Mutating a minibinder against an IrrE N-terminal-like domain-containing protein

The target is an IrrE N-terminal-like domain-containing protein from Actinomycetota.

Target sequence: MTSLQQFIEAAHHRANEYSRCTPEQALVYACEDVVEHELGSREILSSEADVIINDICHAEDIEIPTILIARKSKSALALTYIDENVICIRGKSTTMSTLLHELAHAVVGAESHGVLFRDELARLSRKHISVSYAALLHSVYSGVGLEMSPWPATAARRN

Starting binder sequence: VSEDVTIEYVPRGGRPVYRVQFGDDDPIEISLPPEEAAEATDDSLEAFGRRQHDHFAQNDDLFN

Computed backbone of the complex, before any changes:
Amino acid sequence: MTSLQQFIEAAHHRANEYSRCTPEQALVYACEDVVEHELGSREILSSEADVIINDICHAEDIEIPTILIARKSKSALALTYIDENVICIRGKSTTMSTLLHELAHAVVGAESHGVLFRDELARLSRKHISVSYAALLHSVYSGVGLEMSPWPATAARRN
Amino acid sequence: VSEDVTIEYVPRGGRPVYRVQFGDDDPIEISLPPEEAAEATDDSLEAFGRRQHDHFAQNDDLFN
């Protein structure tokens, strides 16, 4: 059984592989990678991503974005253009956690990967992936020293 | 629209979707909210698609 300390150590190690990121950004990505590797969040074909994003936006009362899909891109990366309300999905497939990462940007705006972003991603993950996924993400974020609202407070969107 | 672009309407899941292809390059799909789709024209879709097509070619490793 893998302990929380082992997940924290894995996240620090994984963060070193992100050479073109700020330290905070690298840790955020690394924690997501560790949680995704352990629990998984569902594979989504890029050709289905726009419908899935639309459904989540309706459920969350998020302004529905323009969605660009480049299925044949060699890169399997996602990106949000916040000022244009556009989400780009590249590659043949992605994951629910990746879509929620982009939607968290859409919700919180120009907060980069700060505490507001992390709280919102935890909240979206709780609702649209699982309580276990979100709890581990919250714990690993906190464990690497990233500020989080207390776990019970992440169940609802900040006002 | 330019002679090198094809635009195909391929809606799904209640969303208007346009597949835009420049020459023999890989197509991109533009999935619009209904309000944006109501204002879209072949010329506006080409302009948006061409800007994004060029952006993808230059920034294949970009993400957030």
């Amino acid at each position: 059984m893998t302990s929380l300390q082992q997940f924290i150590e894995a996240a620090h190690h994984r963060a070193n592989e992100y050479s073109r990121c700020t330290p905070e950004q690298a840790l955020v990505y690394a924690c997501e990678d560790v949680v995704e590797h352990e629990l998984g969040s569902r594979e989504i074909l890029s050709s289905e991503a726009d419908v899935i994003i639309n459904d989540i936006c309706h459920a969350e009362d998020i302004e529905i974005p323009t969605i660009l899909i480049a299925r044949k891109s060699k890169s399997a990366l996602a990106l949000t253009y916040i000022d244009e309300n556009v989400i780009c999905i590249r590659g043949k497939s992605t994951t629910m956690s990746t879509l929620l990462h982009e939607l968290a940007h859409a919700v919180v705006g120009a907060e980069s990967h700060g505490v507001l972003f992390r709280d919102e991603l935890a909240r979206l993950s709780r609702k649209h992936i699982s309580v276990s996924y979100a709890a581990l993400l919250h714990s690993v974020y906190s464990g690497v020293g990233l500020e989080m609202s207390p776990w019970p407070a992440t169940a609802a969107r900040r006002n | 629209v330019s002679e090198d672009v094809t635009i195909e309407y391929v809606p799904r899941g209640g969303r208007p979707v346009y597949r835009v292809q420049f020459g023999d390059d890989d197509p991109i799909e533009i999935s619009l909210p209904p309000e944006e789709a109501a204002e879209a024209t072949d010329d506006s879709l080409e302009a948006f698609g061409r800007r994004q097509h060029d952006h993808f070619a230059q920034n294949d490793d970009l993400f957030n």

All structures and binding outcomes described here are computed, not measured.

Step 1. Carrying I28->L + H55->K, the binder is predicted to bind more strongly than the starting design. In its third strand, I28 only grazes the target, whereas leucine rests against target L68 and A70. In its second helix, K55 gives up histidine's hydrogen bond to target Y81 but still lies against the ring, and adds a salt bridge to target E84. Either mutation could be responsible. Both enter the parent sequence, the best design so far, which changes only when a step improves on it.

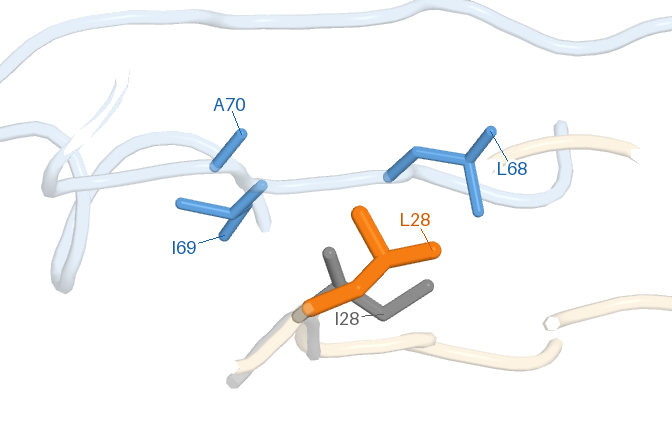
I28->L beside target L68, I69 and A70, with the old side chain gray, the new one orange and target residues blue. Here and below, any dashes link polar atoms that lie close in one sampled model; the text follows the consensus of the predictions, so the two can differ.

Step 2. When you put R15->Y + S31->L into the binder, predicted affinity falls. Both new side chains find packing partners, but the hydrogen bonds from binder R15 to target N54 and P65, and from binder S31 to target D50, disappear. Binder R12 also loses its salt bridge to D50. Extra nonpolar contact seems a poor exchange for this polar network.

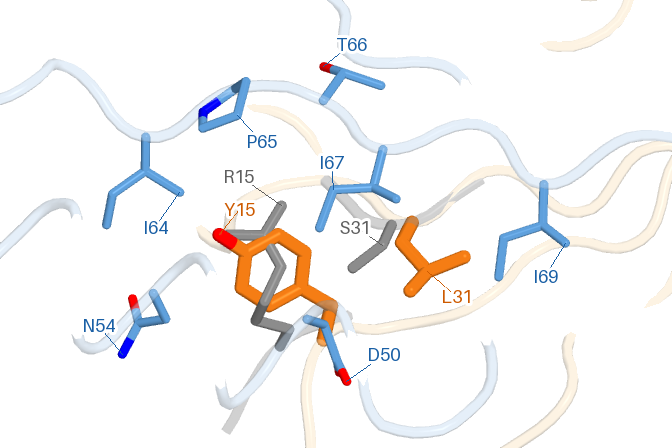
R15->Y + S31->L near target D50, N54, P65 and I67.

Step 3. D26->Q + I30->P is expected to weaken binding greatly. In the parent sequence, D26 touches target K72, and I30 lies between residues that pair with a target strand. The variant cannot be placed reliably, so its contacts are unknown. Proline, which lacks a backbone NH, may distort the binder's strand, although its effect is not isolated.

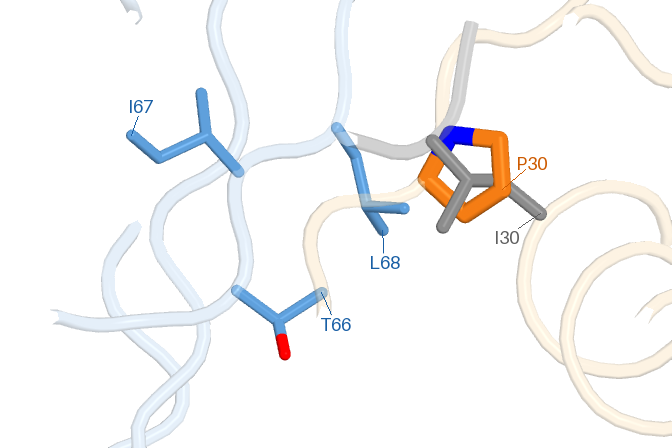
I30->P, overlaid on the pose of the parent sequence, beside target T66, I67 and L68.

Step 4. According to the prediction, F56->W + F63->R makes the binder no better or worse at holding the target. In the second helix, W56 keeps contact with target C88 and trades R90 for L68 and A70. In the binder's tail, R63 stays against target Y29 and hydrogen-bonds to Y18, but leaves C21 and L77. Gains and losses may cancel, and neither mutation is kept.

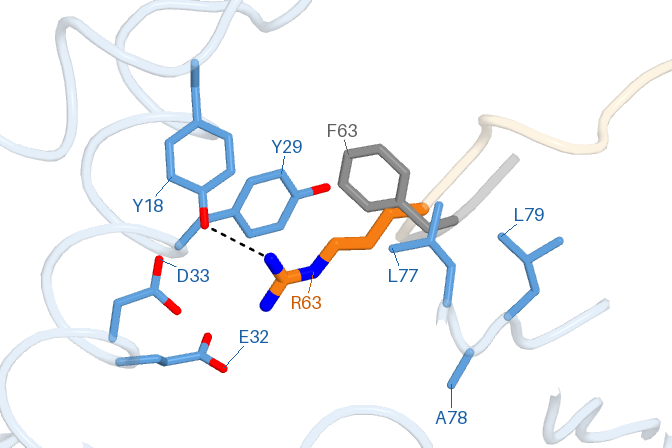
F63->R among target Y18, Y29, D33 and L77.

Step 5. Introduced into this binder, E29->L + N64->Q is a large setback for predicted binding, and no dependable complex emerges. Leucine cannot reproduce the salt bridge from binder E29 to target R71. The binder's terminal N64 fits against target L79 and hydrogen-bonds to the T80 backbone, an arrangement that the longer glutamine might upset.

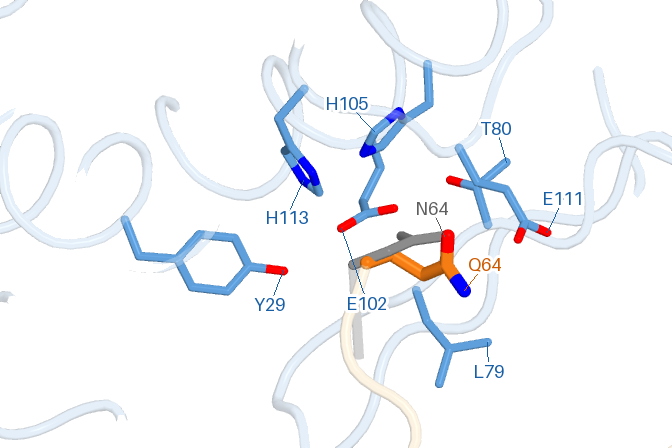
N64->Q near target L79, T80, H105 and H113.

Step 6. Carrying G13->S + K55->G, the binder forms a weaker modelled interaction than the parent sequence does. Its loop residue S13 gains contact with target V51, but G55 has no side chain to reach target Y81 or E84. That loss, perhaps with glycine's tendency to destabilize helices, is the likelier cause.

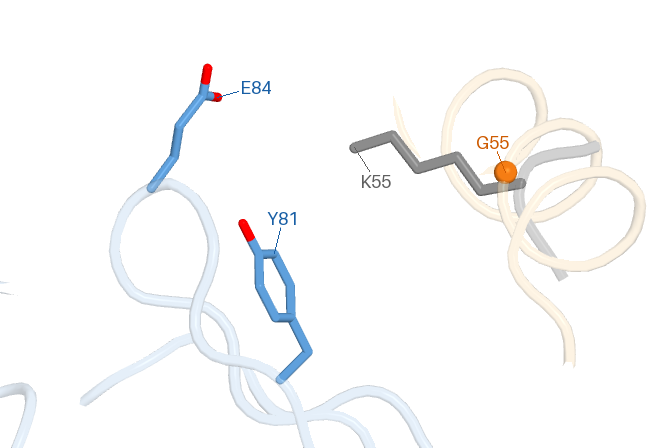
K55->G beside target Y81 and E84.

Step 7. When you put F56->D + L62->P into the binder, computed affinity falls sharply. Binder D56 forms a salt bridge with target R90 but no longer covers C88. In the tail, P62 loses leucine's packing against target L79 and its backbone hydrogen bond to R90. A new charge pair apparently cannot make up for these losses.

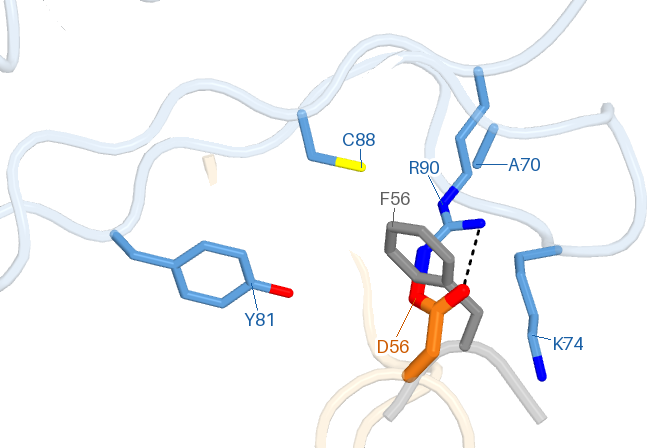
F56->D near target K74, C88 and R90.

Step 8. I30->N + Q52->W is expected to weaken binding. Binder position 30 makes little contact before or after, while W52, in the second helix, spreads from target L68 onto Y81 and V86. However, binder K55 loses its salt bridge to target E84. The bulky ring may disturb that pair, or asparagine may suit the strand less well than isoleucine.

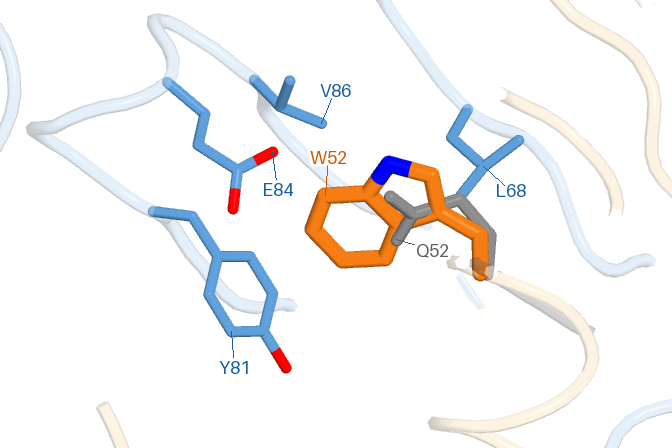
Q52->W among target L68, Y81, E84 and V86.

Step 9. According to the prediction, D26->Y + E29->F makes the binder much worse at holding the target. Binder Y26 contacts target A70 in place of K72. Binder F29 keeps its backbone pairing with target I69 but loses the salt bridge to R71, and the tail's backbone bonds to target R90 also go. Removing acidic residues beside a basic stretch of the target plausibly contributes.

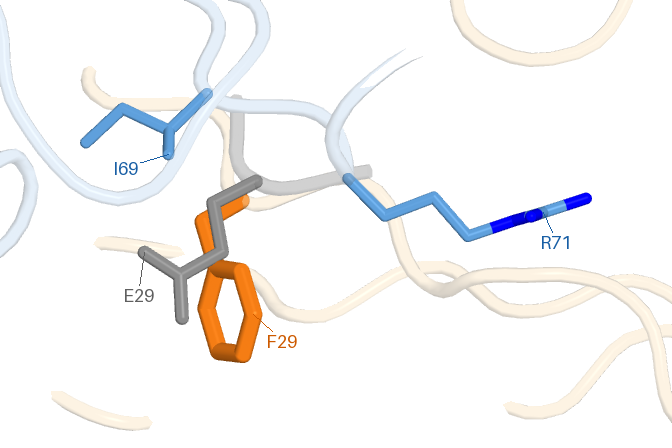
E29->F beside target I69 and R71.

Step 10. Introduced into this binder, E29->A + D60->N is a major predicted setback, leaving no trustworthy bound structure. Binder D60 holds target R90 through its backbone, which asparagine could also do, whereas A29 cannot pair its side chain with target R71. Suspicion again falls on position 29, though here too it changes alongside another residue.

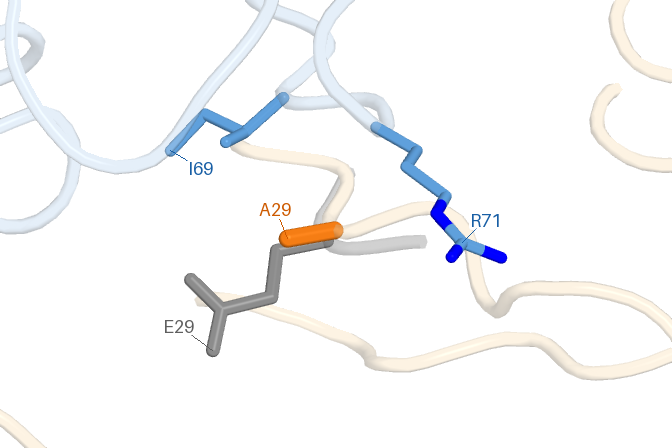
E29->A beside target I69 and R71.

Step 11. Carrying R15->K + S31->A, the binder is predicted to bind far more weakly than the parent sequence, and its placement is uncertain. The mutations look conservative, but lysine lacks the branched guanidinium group with which binder R15 can bridge target N54 and P65. Alanine lacks the hydroxyl that binder S31 offers target D50. Similar charge and size seem insufficient here.

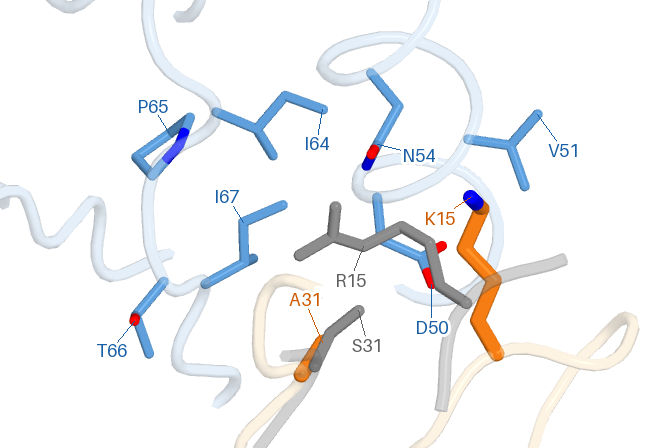
R15->K + S31->A near target D50, N54, P65 and I67.

Step 12. When you put Q52->M + K55->R into the binder, predicted affinity holds. Binder M52 touches target Y81 and E84 as well as L68. Binder R55 preserves lysine's contacts and adds a salt bridge to target D83. Long, flexible side chains appear to be tolerated here, but the added contacts bring no clear benefit, and the parent sequence stays.

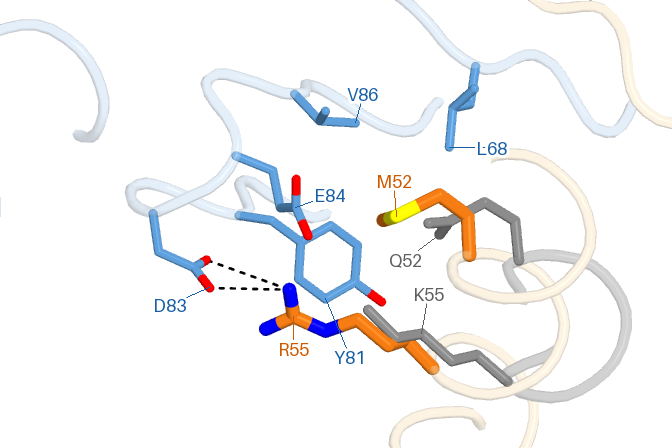
Q52->M + K55->R among target L68, Y81, D83 and E84.

Step 13. L28->S + N59->L is expected to weaken binding severely, with no reliable binding mode to inspect. In the parent sequence, N59 only brushes target R90, while L28 sits against target L68 and A70. Putting a small polar serine on that nonpolar patch is a plausible cause, though the loop mutation may also matter.

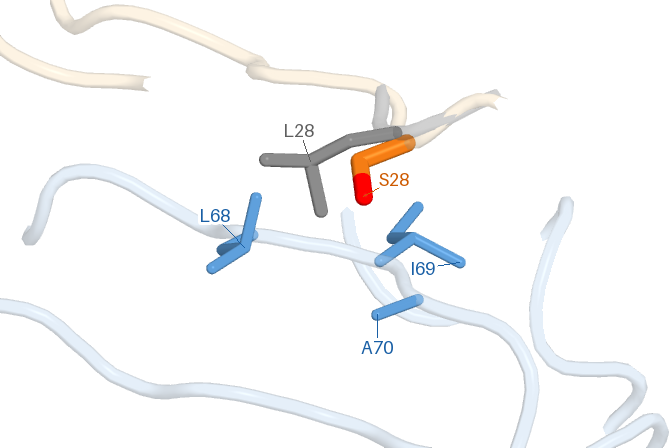
L28->S beside target L68, I69 and A70.

Step 14. According to the prediction, R12->D + N64->M loosens the binder's hold on the target. Binder R12 hydrogen-bonds to the backbone of target S47 and pairs with D50; aspartate loses both contacts and sets like charges side by side. Binder M64 retains backbone bonds to target H101, H105 and H113 but lets go of A78, L79 and T80. Either change could hurt.

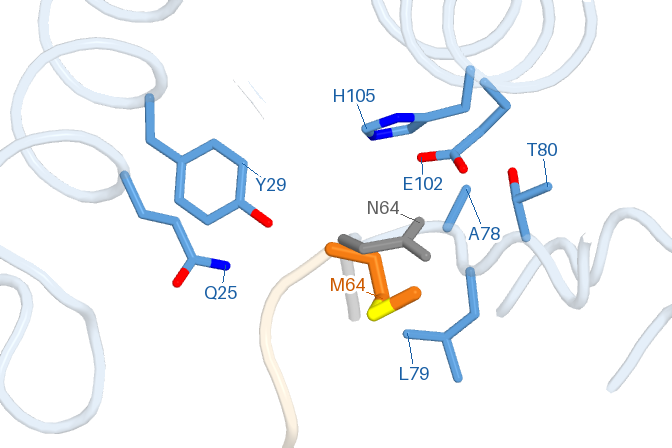
N64->M near target A78, L79, T80 and H105.

Step 15. Introduced into this binder, S31->L + L32->H is a severe setback for computed binding. Binder L31 gains contact with target I69 but cannot hydrogen-bond to D50, and binder H32 loses leucine's contact with target T66. As in step 2, binder R12 releases target S47 and D50, suggesting that leucine at 31 crowds this polar site.

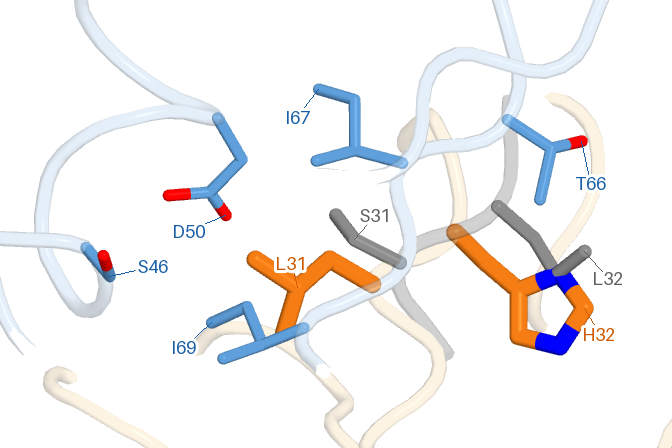
S31->L + L32->H near target D50, T66, I67 and I69.

Step 16. Carrying F48->L + D61->N, the binder forms a weaker predicted interaction than the parent sequence does. In its second helix, F48 reaches target T66 and V86, while the smaller leucine scarcely meets T66. In its tail, neutral N61 loses the salt bridge to target R20. The costs of lost packing and lost charge cannot be separated.

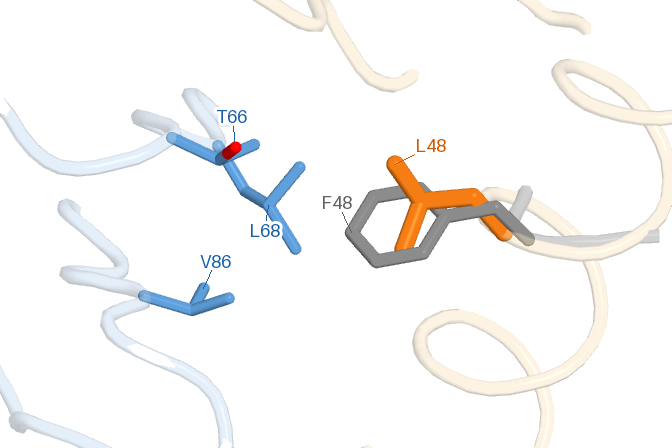
F48->L beside target T66, L68 and V86.

Step 17. When you put F56->I + F63->R into the binder, predicted affinity rises. Binder I56 settles against target A70 and C88, leaving R90. Binder R63 keeps phenylalanine's contacts with target Y29 and L77, and adds a hydrogen bond to Y18 and a salt bridge to D33. The step 4 variant differs only by having W56 and lacks that bridge, so isoleucine appears to be the better partner for R63. Both mutations join the parent sequence.

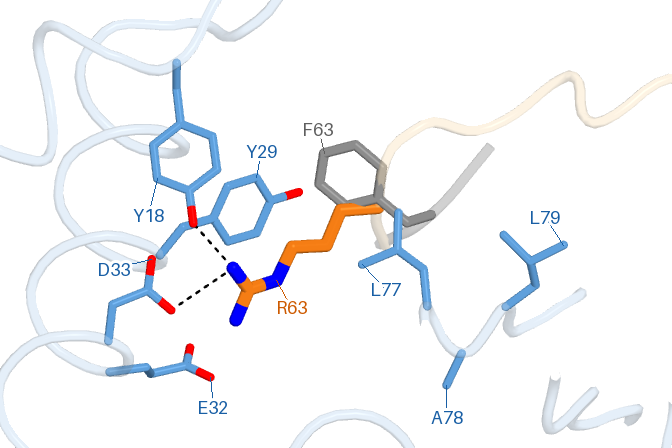
F63->R among target Y18, Y29, D33 and L77.

Step 18. Q52->Y + D60->A is expected to leave binding about as it is. Binder Y52 keeps glutamine's contact with target L68 and hydrogen bond to E84, and also reaches Y81 and V86. Binder D60 has no stable partner in this parent sequence, so it may be cheap to replace, and A60 makes a backbone bond to target S75. Neither mutation is kept.

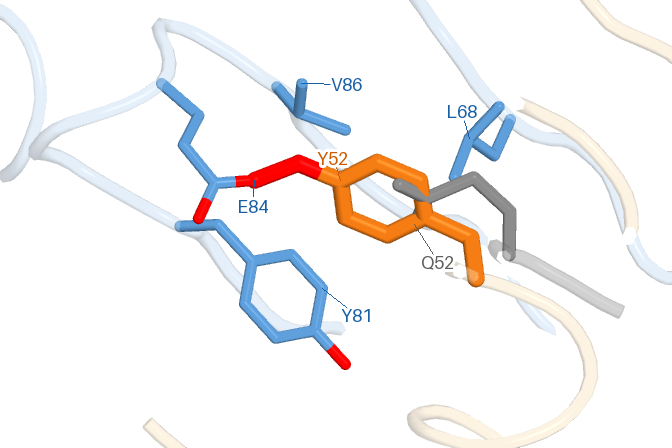
Q52->Y among target L68, Y81, E84 and V86.

The best design overall comes from step 17 and carries I28->L + H55->K + F56->I + F63->R. It is predicted to bind far better than the starting design, and its interface is modelled with confidence.

Final binder sequence: VSEDVTIEYVPRGGRPVYRVQFGDDDPLEISLPPEEAAEATDDSLEAFGRRQHDKIAQNDDLRN

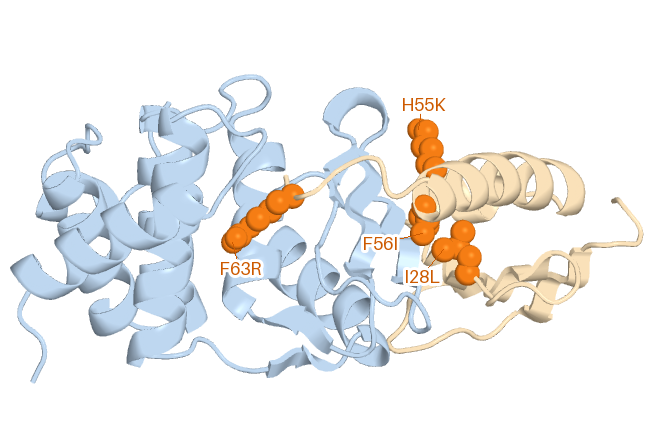
The final complex, with the target pale blue, the binder pale orange and side chains that differ from the start as orange spheres.

The predictions favor a binder whose third strand pairs, through positions 29 and 31, with target I69 and I67. Beside it, binder R12, R15 and the small hydroxyl-bearing S31 serve the polar patch around target D50 and N54. Glutamate is the safest choice at binder position 29, since every variant replacing it fares much worse, although its salt bridge to target R71 is absent from the final model. Because mutations come in pairs, such single-position preferences remain inferences.

The target's nonpolar surface at L68, A70, V86 and C88 is best matched by binder L28, F48 and I56. Binder position 55 favors a long, positive side chain across target Y81 and E84, while position 52 accommodates glutamine, methionine or tyrosine. In the tail, the predictions favor R63 alongside I56, reaching target Y18 and D33, and N64 against target L79 and T80. They disfavor proline in the binder's strand or tail, glycine at 55, an acid at 12, a small polar residue at 28, and bulky side chains that gain packing at the expense of the hydrogen bonds around target D50.